# Designing an antibody Fv against phosphocarrier protein HPr

The target is phosphocarrier protein HPr from Planctomycetota: MDKSATRRVVVSRPTGLHARPCVAVATMARRFRSKIKVRCHRQTVDASDVLQLLTLGAGQGTELVLLADGPDAEEALDALEQLFANDFVLPETFGKSAGGE

The starting Fv, with VH and VL each numbered sequentially: VH: EVQLVQSGAEVKKPGESLKISCQAFGYNITSGTIEWIRQMPGQGLEWIGLIYPTTSVTNYNENFKGQATLSADKSSSTAYLQWSSLKASDTAMYFCARSAWAPYASYPLDYWGQGTMVTVSS VL: DVVMTQTPLSLPVTPGEPASISCTSGQSLLYSNGNTRLHWYLQKPGQSPKLLIYKVSNRASGVPDRFSGSGSGTDFTLKISRVEAEDVGVYFCSQVAHRQYTFGQGTKLEIK

Modelled complex:
């Protein structure tokens, strides 16, 4: 079943949302089956596309809206929210389940 | 091996403040969150809040906003819980714990500190 | 706030006998991909809690296979097929929603 959900996040990185954060966002977004978009003011881009993300030019303190549509929308938004809160550092267990197995 | 080591027990008077440390070993604390939980004597567990040490972004249990303050020093791999204006009812064991993070994570608290007993009495 | 209710609160058991602890949530914990964020912890006497079972039924590292978890939606169960003396302590279920944790009241398992 497809779900639609949104989540507000803030760019906490002093240098803003440039190449390395955009790669991290796209990398995380591609792990999910849901279609994920990022809205900054009136501009909405594909979260899985690094070049589109770069066009947002979002600086420190900018609020973005994450929009997800698909079967794992809530899980995708949870992961992306945490990516933003963790300064775009991908988890050490990326590609593996949590819990140490 | 992952280990969280907390500062020692404290005896406080009402109105005093508290600062407990939680130092992480065996992993980089910027790879997840540090969570804080308290346990009043003979009672269950209450989640206080979390911090992302990388950015100092926090999320608090609404019941403890204005009382608890979480902070972290990522260069020393240490997180802190501060509590302002202690009351006798804040007597509890205070734990730090970590949550590992992955795309489909379920956020179990997989490692816990040993606990810091805080006694607030006149 | 999601209320987690455990039964029983006190569970005296004869060694070698099975034990069962129930955990009920005030609202469904079912997520769209079956990733139910329901976990169990054991706090042995004088110790901090330790992760026992995560995501309903997955044993944490080092947990003996006599421990098993099951359930879905609002009703969850922790079972110990054959209680040993080392299993004494307080068992807590927990849920995670919007990155916030709530815990059941705890079930104190003790040897008769």

Every structure and binding outcome here comes from computational prediction, with no experimental measurement behind it.

## The heavy and light chains around target Gln82

The first design replaces VH tyrosine 52 with glycine and is predicted to be severely damaging. In the starting Fv, this CDR-H2 tyrosine hydrogen-bonds to target Gln82 and lies against Gln82, Ala85 and Asn86. With glycine, the complex cannot be modelled reliably. Removing the ring probably takes away a broad packing surface and loosens the loop. The starting Fv remains the current lead.

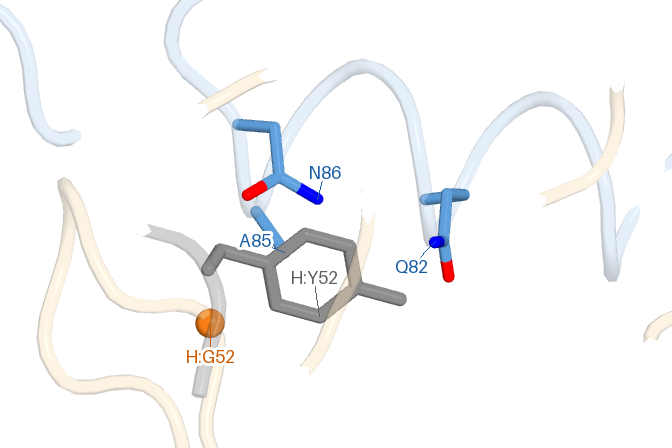
VH tyrosine 52 to glycine beside target Gln82, Ala85 and Asn86, with the old side chain gray, the new residue orange and the target's residues blue. In every panel, a dashed line is a polar contact in that particular model; the text counts only contacts that most of the models share.

Changing VH serine 31 to aspartate together with VL arginine 99 to valine is expected to give a much weaker binder. VH Ser31 has no consistent target contact, whereas VL Arg99, in CDR-L3, hydrogen-bonds to target Gln82. No trustworthy binding arrangement emerges for the pair. Valine's inability to form that side-chain bond is a plausible cause, but the added negative charge on VH could also contribute.

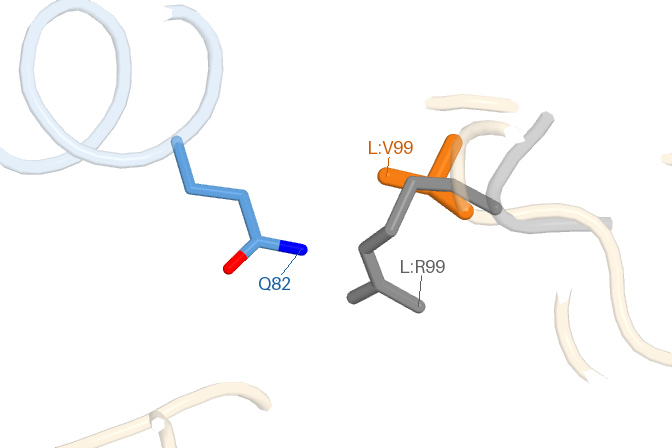
VL arginine 99 to valine, shown with target Gln82.

## The light chain along target Pro71 to Gln82

The replacement of VL asparagine 33 with serine is predicted to be advantageous. This CDR-L1 asparagine only grazes target Glu75. Serine hydrogen-bonds to Glu75, rests against target Asp72 and forms a main-chain hydrogen bond with the backbone of target Pro71. Elsewhere, VH Trp101 gains contact with target Val89. The shorter polar side chain may let the loop settle closer while still offering a donor to the carboxylate. This design becomes the current lead, and VL Ser33 is carried forward.

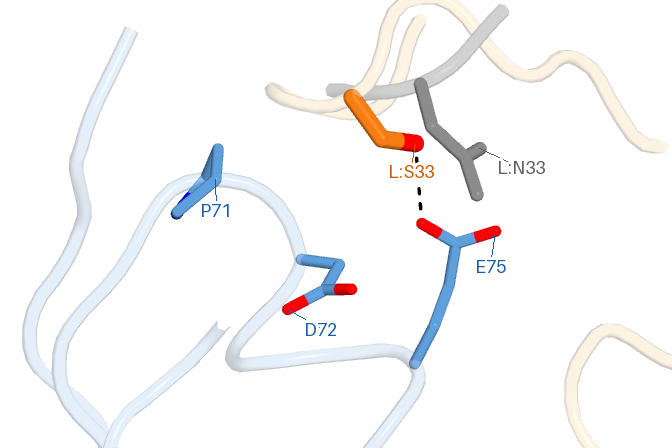
VL asparagine 33 to serine, with target Pro71, Asp72 and Glu75.

VL tyrosine 31 to phenylalanine is predicted to be tolerated, with no clear gain, so the current lead keeps tyrosine. The original ring lies against target Glu74 and Glu75. Phenylalanine retains the Glu75 contact, while VL Tyr54 loses touch with target Ala98. The hydroxyl appears dispensable as long as the ring remains.

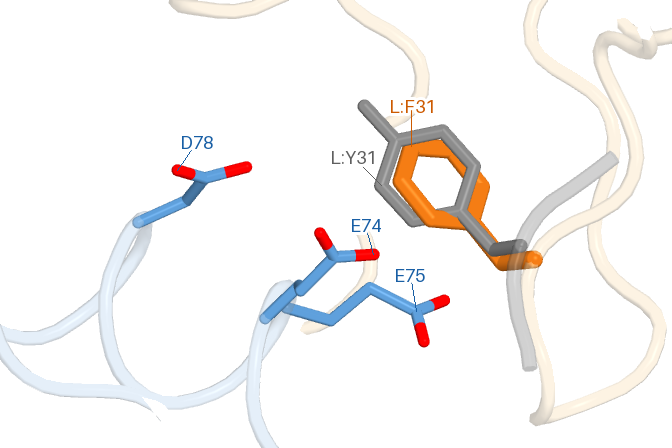
VL tyrosine 31 to phenylalanine near target Glu74, Glu75 and Asp78.

The next design changes VL arginine 99 to glycine, and the predicted damage is large. Arginine's hydrogen bond to target Gln82 disappears, and glycine makes no lasting contact. VH Trp101 also parts from target Val89 and Leu90, and VH Tyr104 loses its hydrogen bond to target Asp72. Tested alone, this replacement suggests that the arginine helps seat CDR-H3 as well as making its own bond.

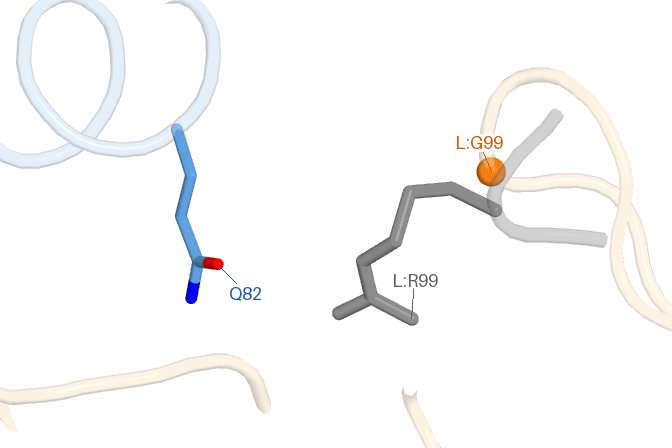
VL arginine 99 to glycine, shown with target Gln82.

With VL tyrosine 31 changed to proline, the Fv is expected to be a weaker binder. Tyrosine's packing against target Glu74 and Glu75 is lost without a substitute. VL Ser33 also gives up its backbone bond to target Pro71 and its contact with Asp72, and VL Tyr54 leaves target Ala98. Proline's constrained backbone probably distorts CDR-L1.

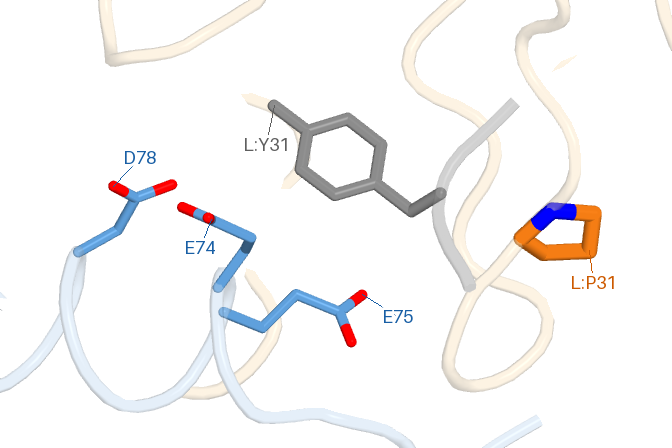
VL tyrosine 31 to proline near target Glu74, Glu75 and Asp78.

VL serine 32 to valine is predicted to be damaging. Serine hydrogen-bonds to the backbone of target Pro71, whereas valine, lacking a hydroxyl, merely leans against that residue. The Fv shifts on the target, separating VH Tyr52 from target Asn86 and VH Trp101 from target Val89 and Leu90. A small, directional bond may therefore help align distant parts of the interface.

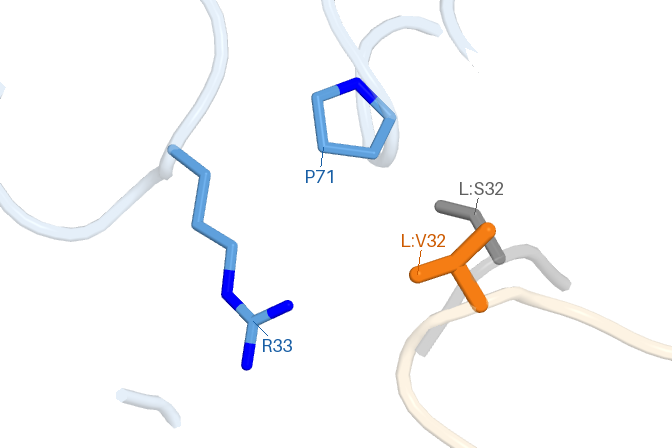
VL serine 32 to valine with target Arg33 and Pro71, the earlier binder superimposed on the new pose.

A much weaker binder is expected from changing VL tyrosine 31 to aspartate. In place of a ring resting on target Glu74 and Glu75, a negative charge now sits against Glu75, and repulsion is the likely problem. The Fv moves: among other changes, VH Thr54 gains target Asp87, VH Trp101 loses target Val89, and VH Tyr104 loses target Phe32. New contacts do not by themselves make a better design.

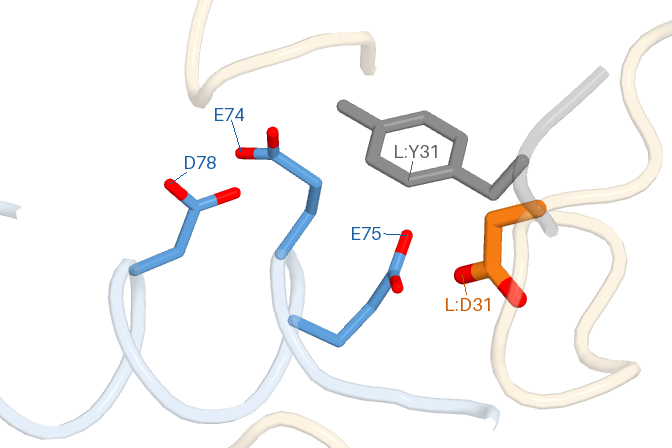
VL tyrosine 31 to aspartate near target Glu74, Glu75 and Asp78.

## The heavy-chain loops

Changing VH arginine 98 to tyrosine is predicted to be damaging. Neither residue, at the base of CDR-H3, touches the target consistently, and the visible loss is remote, between VL Tyr54 and target Ala98. The contacts do not really explain this outcome, although the arginine may support the loop's shape.

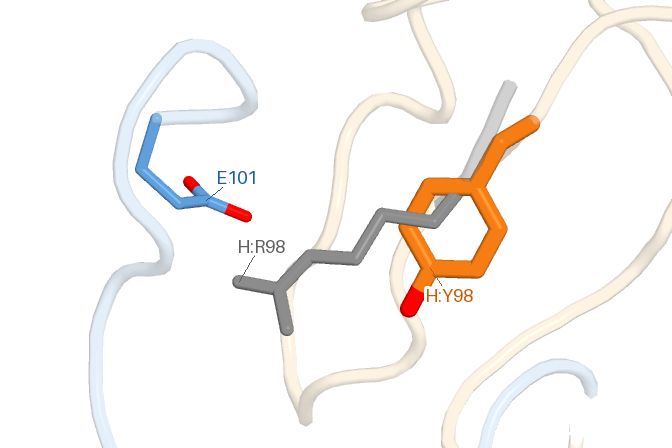
VH arginine 98 to tyrosine, shown with target Glu101.

A design combining VH threonine 55 to valine with VH arginine 98 to isoleucine is expected to be a far weaker binder. VH Thr55 hydrogen-bonds to the backbone of target Ala85 and nestles against Ala85, Asn86 and Asp87, while VH Arg98 has no steady partner on the target. The altered Fv cannot be placed with confidence. Valine resembles threonine in shape but lacks its hydroxyl, which could matter. However, replacing VH Arg98 alone with tyrosine is already unfavorable, so the blame cannot be assigned.

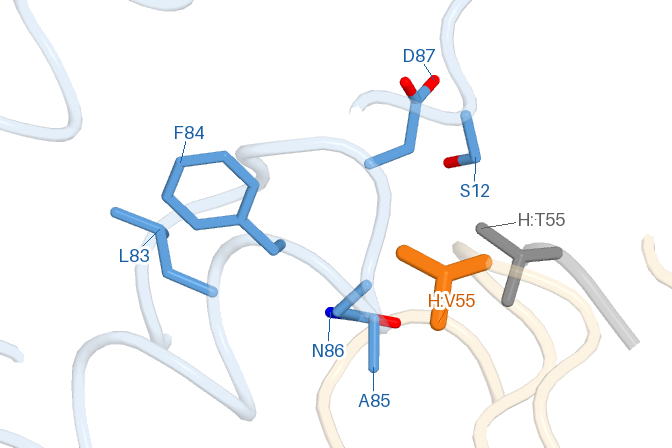
VH threonine 55 to valine, overlaid on the earlier design's pose, with target Ser12 and Leu83 through Asp87.

VH tyrosine 52 to phenylalanine plus VH proline 103 to aspartate is predicted to be damaging. Phenylalanine preserves the current lead's packing against target Gln82, Ala85 and Asn86. Aspartate keeps none of proline's contacts with target Met28, Arg31, Phe32 and Phe94. VH Tyr104 also detaches from target Asp72, and VL Tyr54 from target Ala98. Putting a charge at this largely nonpolar patch seems the likelier cause, though neither replacement is tested alone.

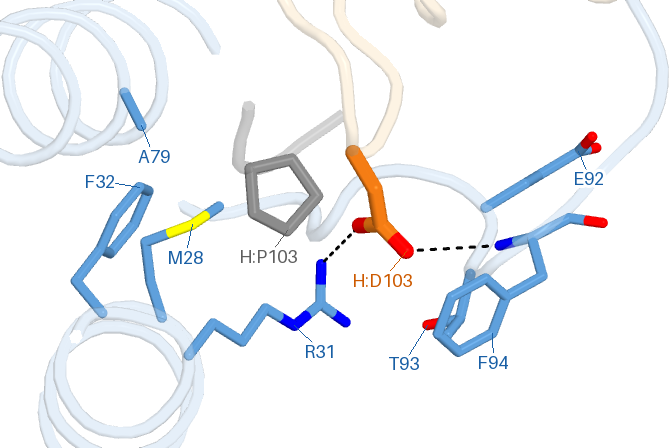
VH proline 103 to aspartate, with target residues including Met28, Arg31, Phe32 and Phe94.

Changing VH threonine 30 to asparagine and VH tyrosine 104 to arginine is expected to produce a stronger binder. Locally, both positions lose interactions. The backbone hydrogen bond from VH Thr30 to target Asn86 dwindles to a glancing contact. VH Tyr104 hydrogen-bonds to target Asp72 and the Arg31 backbone and lies against Phe32, whereas arginine only brushes target Arg31.

The Fv, however, settles into a new position. VH Trp101 gains contact with target Ala79 and trades packing against target Val89 for a hydrogen bond to its backbone. VH Thr54 reaches target Asp87, while VH Thr55 leaves target Asn86 and VH Pro103 leaves target Phe94. The benefit may come from this reseating, and neither replacement can be credited separately. Both are carried forward in what is now the current lead.

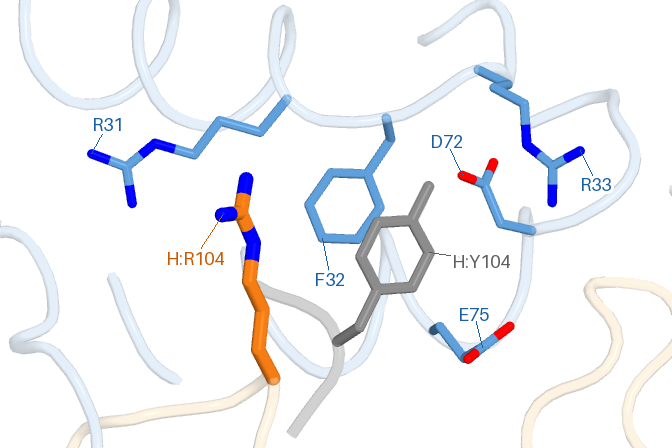
VH tyrosine 104 to arginine, with target Arg31, Phe32, Arg33, Asp72 and Glu75.

## CDR-L1 beside target Pro71 and Glu75

VL tyrosine 31 to leucine is predicted to be tolerated, about level with the current lead, which stays in place. Both side chains rest against target Glu75. Taken with phenylalanine, this suggests that a bulky, uncharged surface is sufficient here and need not be aromatic.

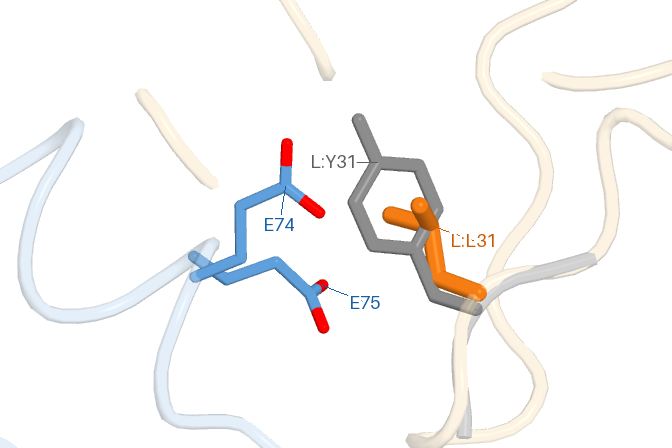
VL tyrosine 31 to leucine beside target Glu74 and Glu75.

Pairing VL tyrosine 31 to histidine with VL asparagine 35 to threonine is predicted to be damaging. Histidine touches target Glu74 instead of Glu75, and threonine keeps only a faint contact where asparagine hydrogen-bonds to Glu75. VL Ser32 and Ser33 lose their bonds to the backbone of target Pro71. New packing, such as VL Ser32 against target Lys3, apparently does not compensate. Either replacement, or both, could be disturbing the polar network.

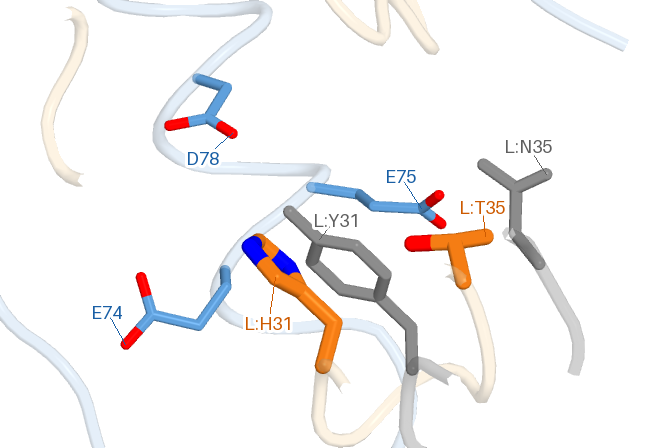
VL tyrosine 31 to histidine and VL asparagine 35 to threonine, with target Glu74, Glu75 and Asp78.

Changing VL serine 32 to methionine is expected to yield a weaker binder. As with valine, packing against target Pro71 takes the place of a hydrogen bond to its backbone. VL Ser33 also loses its own bond to Pro71 and its contact with target Asp72. Since both a branched and a flexible nonpolar side chain fare worse, serine's hydroxyl, its small size or both probably matter.

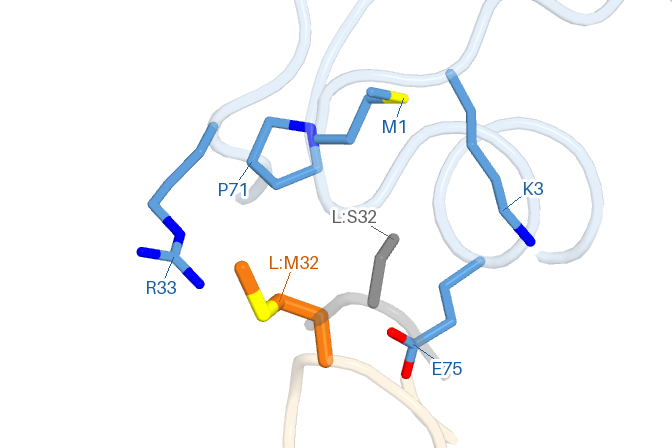
VL serine 32 to methionine, with target Met1, Lys3, Arg33, Pro71 and Glu75.

## The whole interface

The best design combines VL asparagine 33 to serine, VH threonine 30 to asparagine and VH tyrosine 104 to arginine. Its interface is modelled with confidence, and it is expected to be a much stronger binder than the starting Fv.

Its sequence is: VH: EVQLVQSGAEVKKPGESLKISCQAFGYNINSGTIEWIRQMPGQGLEWIGLIYPTTSVTNYNENFKGQATLSADKSSSTAYLQWSSLKASDTAMYFCARSAWAPRASYPLDYWGQGTMVTVSS VL: DVVMTQTPLSLPVTPGEPASISCTSGQSLLYSSGNTRLHWYLQKPGQSPKLLIYKVSNRASGVPDRFSGSGSGTDFTLKISRVEAEDVGVYFCSQVAHRQYTFGQGTKLEIK

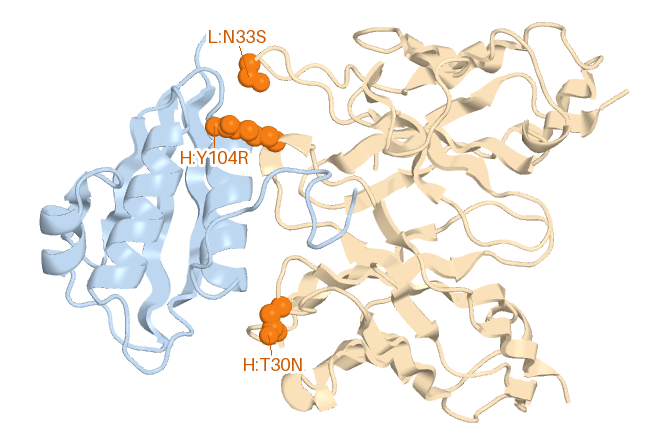
The final complex, with the target pale blue, the binder pale orange and side chains that differ from the start as orange spheres.

On the heavy chain, the predictions favor a large aromatic at VH Trp101, set among target Met28, Ala79, Gln82, Leu83, Leu90 and Pro91, with nonpolar VH Pro103 nearby. Other CDR-H3 residues join VL Leu51 and Tyr54 around target Phe94. Target Gln82 is met by the rings of VH Tyr52 and Tyr107 and the long side chain of VL Arg99, while VH Thr55 bonds to the backbone of target Ala85.

Along the target's acidic stretch, the predictions favor small hydrogen-bonding serines at VL 32 and 33, and tyrosine, phenylalanine or leucine at VL 31. VL Asn35 supplies a hydrogen bond to target Glu75, and VL Arg37 a salt bridge to target Asp78.

They disfavor glycine at VH 52 or VL 99, aspartate or proline at VL 31, and larger nonpolar residues at VL 32. They also favor keeping VH Arg98 despite its lack of steady contact and, less certainly, keeping negative charge away from VH 103.